The starting design is a 115-residue nanobody modelled against the CRISPR-associated endoribonuclease Cas2 from Desulfurella. Every structure here is computed, and every gain, loss or tie is an estimate rather than a measurement.

Target sequence: MTKNYVVIYDITDSKNRYKIARFLFEYGIRTQYSVFEVEVKNSQFNKFIGLLGRKIKKPADKIYIYQLDKNNLKNIQRIGNYENSVIFDFFV

Starting nanobody: QVQLQESGGGLVQAGGSLRLSCAASGSDLISYLTTWYRQAPGKQREWVATMFRSGARIDASSVEGRFTLSRDNAKNTVYLQMNSLKPEDTAVYYCLLSRSAAGYWGQGTQVTVSS

Co-folded model of the target and the binder:
Amino acid sequence: MTKNYVVIYDITDSKNRYKIARFLFEYGIRTQYSVFEVEVKNSQFNKFIGLLGRKIKKPADKIYIYQLDKNNLKNIQRIGNYENSVIFDFFV
Amino acid sequence: QVQLQESGGGLVQAGGSLRLSCAASGSDLISYLTTWYRQAPGKQREWVATMFRSGARIDASSVEGRFTLSRDNAKNTVYLQMNSLKPEDTAVYYCLLSRSAAGYWGQGTQVTVSS
Repeated sequence: MTKNYVVIYDITDSKNRYKIARFLFEYGIRTQYSVFEVEVKNSQFNKFIGLLGRKIKKPADKIYIYQLDKNNLKNIQRIGNYENSVIFDFFV
Repeated sequence: QVQLQESGGGLVQAGGSLRLSCAASGSDLISYLTTWYRQAPGKQREWVATMFRSGARIDASSVEGRFTLSRDNAKNTVYLQMNSLKPEDTAVYYCLLSRSAAGYWGQGTQVTVSS
């Protein structure tokens, strides 16, 4: 059983920002520069949180995770253009 | 090695329909996120829709309600059903299978919608 989340991060160090993005890409896609929409197995969620926390410098860096009900996935309102070019930097 | 073969593109009148296929070999599709992108001439590549491993889906606002993702695990193929096509849907459509830092692109299939 899985749940969906929006992950928003504010990370000052560029190397850590890159590591977070690479990690999050296993679970979903980037929909804004520092925003991912992801799916995580319920049994893996605590490990997912722990691994994210190990990739940032607290307290300066921040990661907020908002859970979405699966019924709400079809109701997401998106205003503006999604830029796809940044995603391709992770695939070679 | 994972290989992708995209098909189903072509020329269609506005209001028409097409079904794009992305057939994978070398690994099971269910292990990957499956994403469709498109690129019109002179524009950046645009996200269209993503299917998560569970089969749950998200899509861009520009195509919401007109395009439907589906997956046939027996044929190891993902489909993009495109209805009510508009000239602004004209683009090369790409399938991406992704997992972790690895991703596999198809060659692209041209969709041309005439007015």

Residues are numbered sequentially along each chain, without an antibody numbering scheme. The nanobody's CDR2 lies against the target's strands, with F52 on target E37, V38 and E39, S54 hydrogen-bonded to target E39, and I58 against target I29, E37 and L73. In CDR1, L33 covers target G28, while CDR3 reaches target R22, E26 and F91. Framework residues, including Y37, R45 and W47, meet the target's loop residues between R78 and F88. This design is the first running best.

The first step swaps T35M in CDR1 and I58Q in CDR2, and as a result much predicted affinity is lost. T35 only grazes target I29, whereas I58 sits on a largely nonpolar patch. A polar glutamine may suit that patch poorly, but the variant cannot be placed reliably and either swap could be responsible.

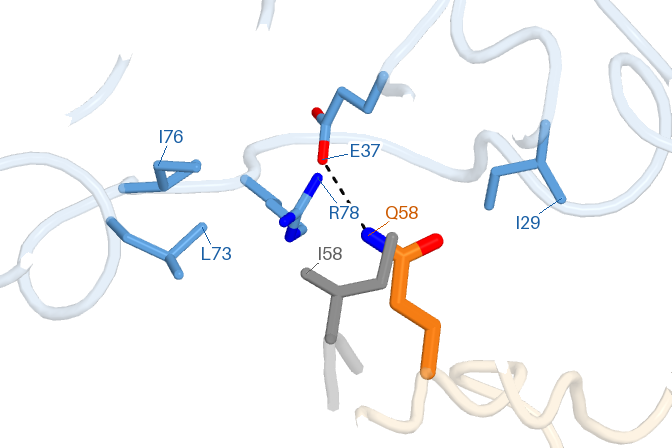
I58Q beside target I29, E37 and L73, with the old side chain gray, the new one orange and target residues blue. Dashes in these pictures mark polar contacts in a single prediction; the text goes by what most predictions agree on, which may be fewer bonds.

With S98L and R99K in CDR3, modelled engagement of the target persists about unchanged. Leucine rests on target F91 just as serine does, and lysine gives up only arginine's glancing contact with target E26. Neither swap is carried forward.

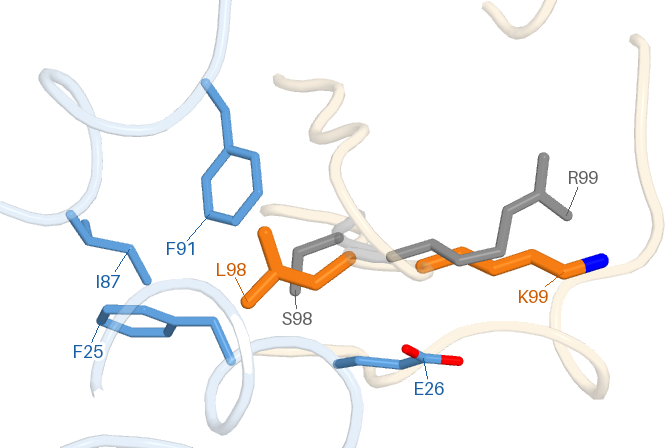
S98L and R99K near target E26 and F91.

For the R99Y variant, predicted affinity falls relative to the running best. Tyrosine reaches much more of the target than arginine does, lying against Y27 and K41 and hydrogen-bonding to Q44 and the K41 backbone. However, the nanobody shifts, and its R53 loses a salt bridge and hydrogen bond to target E26. The new contacts apparently cost more than they return.

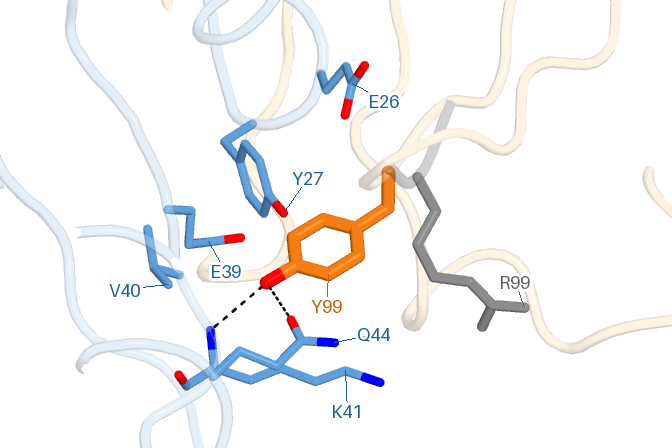
R99Y near target Y27, K41 and Q44, with the old binder overlaid on the new pose.

Next come F52Y and S54M in CDR2, and computed affinity worsens sharply. One swap adds a hydroxyl to the ring lying on target E37 through E39, and the other removes the hydroxyl that bonds to target E39. No dependable pose emerges to show which matters.

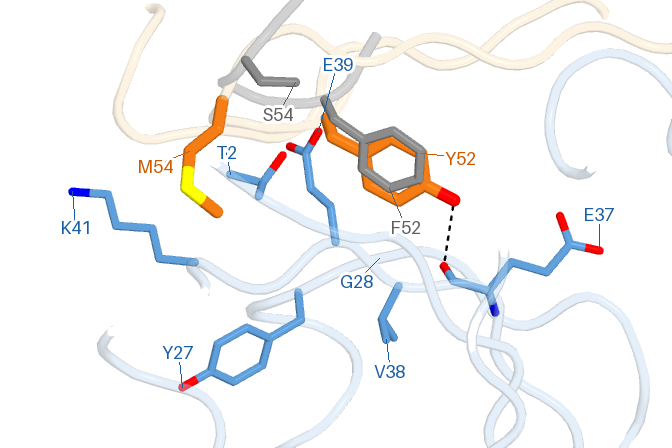
F52Y and S54M beside target E37, V38 and E39.

As a result of L33A alone, a great deal of predicted affinity is lost. Leucine covers target G28, and with alanine the nanobody has no convincing placement. Glycine leaves room on a protein surface, and a longer nonpolar side chain is probably needed to fill it.

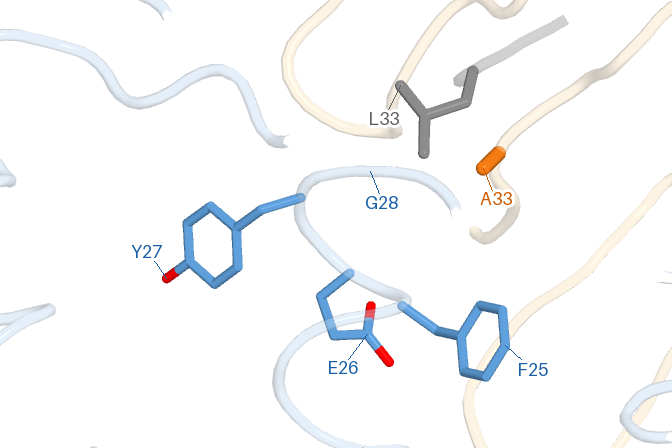
L33A beside target Y27 and G28.

With I58H and R99H, modelled engagement wanes steeply. H58 keeps target I29 but lets go of target E37 and L73, while H99 brushes target E26 much as arginine does. The pose also moves, separating binder W47 from target R78. Position 58 looks the likelier cause, although the pair does not isolate it.

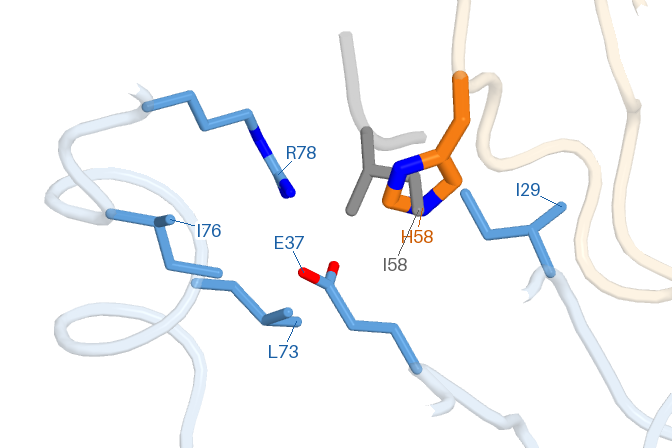
I58H among target I29, E37 and L73.

For the variant with S54Y in CDR2 and A102L in CDR3, predicted affinity rises. Tyrosine gives up serine's side-chain hydrogen bond but keeps the backbone bond to target E39, and spreads its ring over target T2, E39 and K41. The carbon stems of glutamate and lysine can make a good bed for such a ring. L102 merely trades a faint contact with target F91 for one with target I87, so tyrosine is the more plausible contributor, though unproven.

This variant becomes the running best, in a shifted pose. The backbone of binder A56 now bonds to target E39, binder L96 and S98 settle on target V86, and binder R99 forms a salt bridge with target E26.

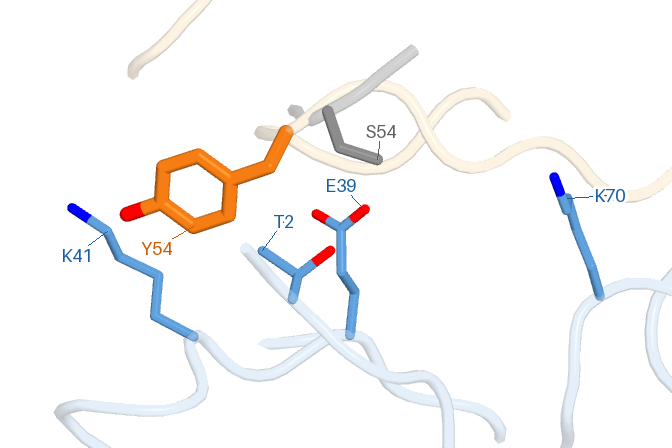
S54Y beside target T2, E39 and K41.

The next step pairs L33A with the reversal Y54S, and expected affinity worsens greatly. The swaps remove both the cover over target G28 and the ring on target T2 and K41, leaving no trustworthy pose. Since L33A is damaging by itself in the starting design, this says little about position 54.

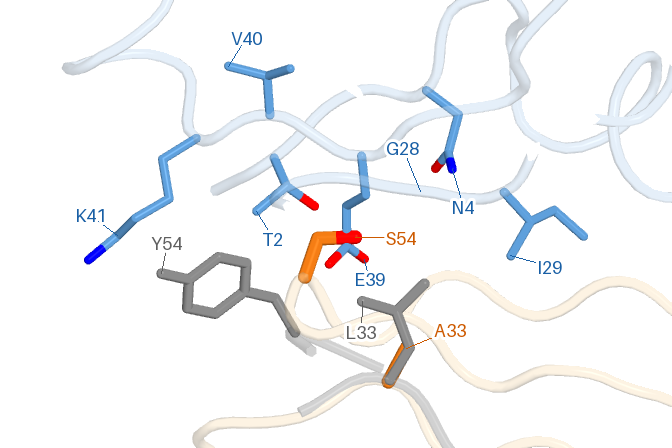
Y54S and L33A near target G28, E39 and K41, with the variant overlaid on the earlier design's pose.

As a result of Y54V, predicted affinity is lost by a wide margin. The tyrosine's packing on target T2, E39 and K41 is removed, and the complex cannot be modelled with confidence. Size may not be the whole explanation, because serine supports a pose in the starting design. Valine perhaps fails by offering neither a broad ring nor a hydroxyl for target E39.

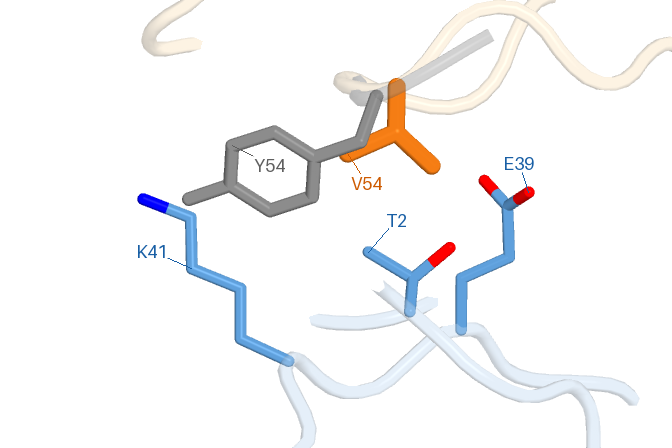
Y54V beside target T2, E39 and K41.

With D59S in CDR2 and R99Y, modelled engagement holds about steady. Position 59 bonds to target R78 through its backbone, which serine preserves. Y99 stays on target E26, exchanging the salt bridge for a hydrogen bond, unlike its earlier reach toward target K41. The same swap can thus behave differently in a new setting. The running best is unchanged.

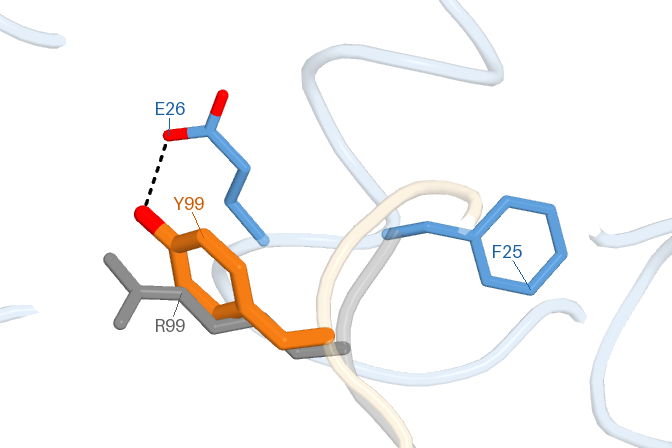
R99Y beside target F25 and E26.

For the I58L and S98M variant, predicted affinity falls far below the running best. Leucine retains target I29 and L73 and adds target E37. Methionine, lacking serine's hydroxyl, loses the hydrogen bond to the target V86 backbone and moves to target F90. Binder L96 also leaves target V86, and binder R99 loses its salt bridge. This suggests a disturbed CDR3, without clearing I58L.

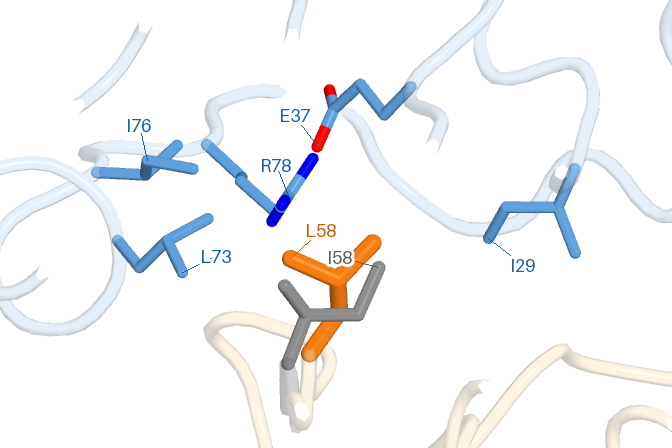
I58L among target I29, E37 and L73.

A56F in CDR2 is then tried with S98A, and computed affinity worsens severely. Phenylalanine finds new packing on target N4 and L73, but alanine gives up the bond to target V86 and rests on target F91. As the pose shifts, binder I58 loses target L73, and binder W47 and D59 lose target R78. Crowding by the ring and the missing hydroxyl could both contribute.

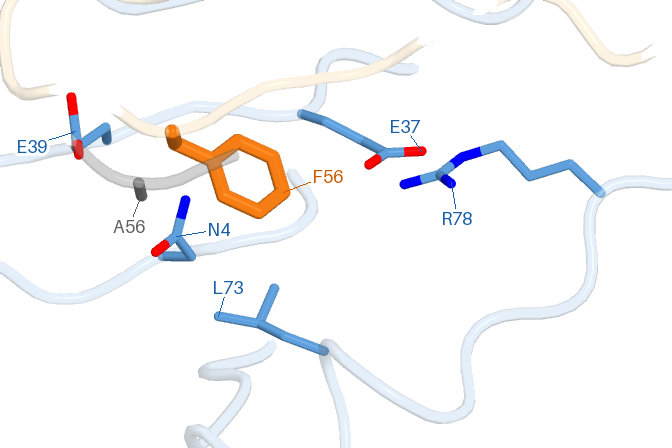
A56F near target N4, E39 and L73.

As a result of D59S and the CDR3 swap L96E, predicted affinity is lost. S59 again keeps the backbone bond to target R78. L96 lies against target V86 and I87, whereas glutamate only skims target S85 and F88. A charge beside this greasy loop is the likelier problem, given the earlier tie involving D59S.

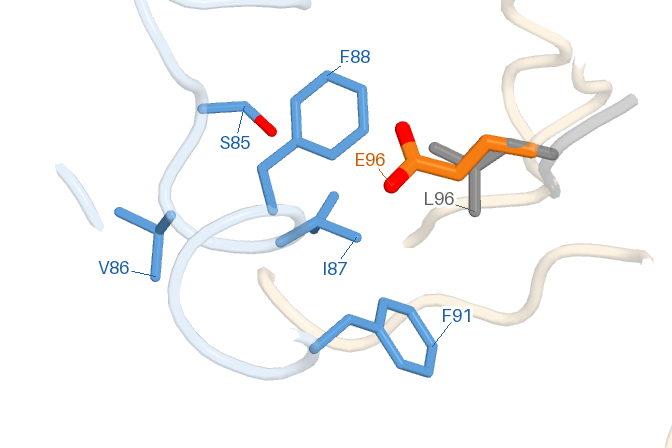
L96E beside target V86, I87 and F88.

With I58P alone, modelled engagement wanes drastically. Isoleucine's packing on target I29 and L73 gives way to marginal contacts with target I29, E37 and R78. Proline probably cannot reach far enough into the patch, and it also constrains the backbone.

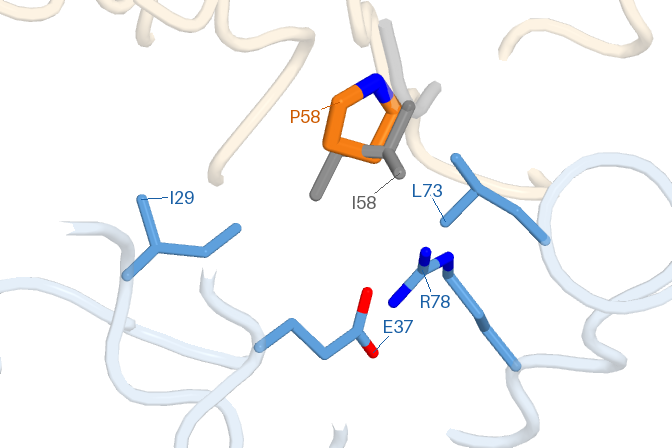
I58P among target I29, E37, L73 and R78.

For the CDR3 variant S100G, predicted affinity rises, making it the running best. Glycine keeps the backbone-to-backbone hydrogen bond with target F25 but drops serine's contacts with target R22, E26 and F88. The contacts do not explain the gain. Glycine may let the loop adopt a less strained shape.

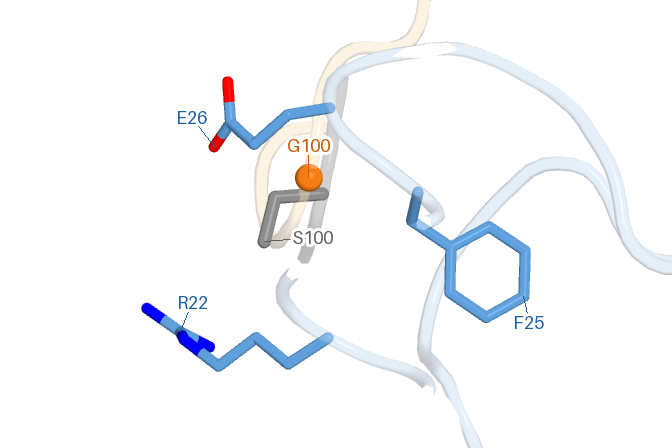
S100G beside target R22, F25 and E26.

R53K and G55R follow in CDR2, and expected affinity worsens substantially. R55 gains a hydrogen bond to target N4 and contact with target L73, where glycine only brushes target E39. Yet the pose moves, and binder positions 53 and 56 both lose their backbone bonds to target E39. Those bonds seem to be worth more than the added contacts.

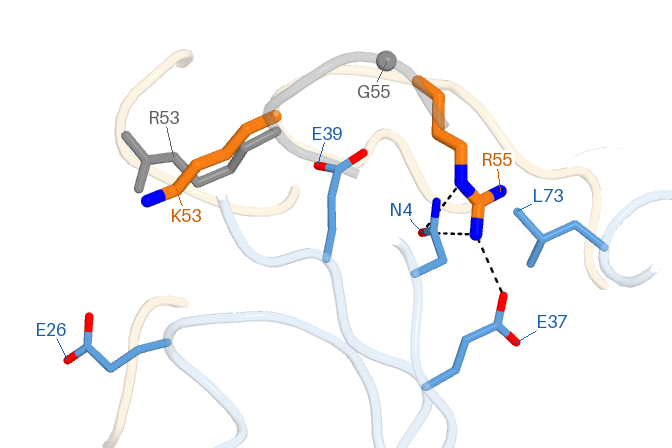
G55R and R53K near target N4, E39 and L73.

The overall best design carries S54Y, S100G and A102L. It is predicted to bind far better than the start, with a confidently modelled interface.

Final nanobody: QVQLQESGGGLVQAGGSLRLSCAASGSDLISYLTTWYRQAPGKQREWVATMFRYGARIDASSVEGRFTLSRDNAKNTVYLQMNSLKPEDTAVYYCLLSRGALGYWGQGTQVTVSS

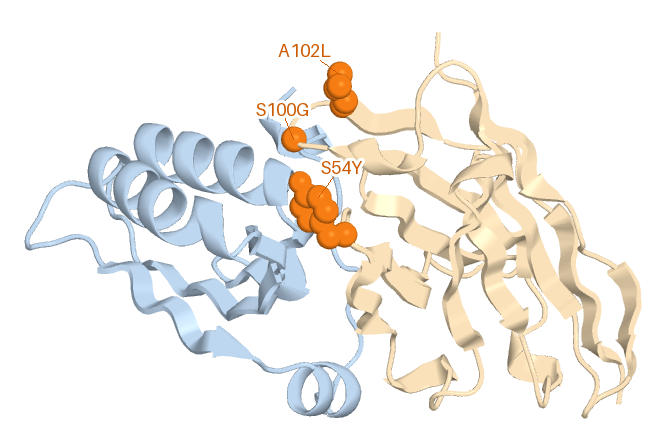
The whole final complex, with the target pale blue, the binder pale orange and the side chains that differ from the start as orange spheres.

For this target, the predictions favor a binder whose CDR2 backbone holds target E39 through positions 53, 54 and 56, supported by the aromatic rings of F52 and Y54. They favor leucine at 33 over target G28, isoleucine at 58 against target I29 and L73, and framework W47 on target I29 and R78. In CDR3, they favor nonpolar L96 and the small hydroxyl of S98 at target V86, a hydrogen-bonding side chain at 99 for target E26, and glycine at 100.

On the binder, they argue against shortening L33 or placing valine at 54 or proline at 58. Less certainly, because the swaps come in pairs, they also discourage other replacements of I58, a charge at 96 and bulk at 55 or 56. Above all, they warn against adding contacts at the expense of the existing hold on target E39, R78 and V86.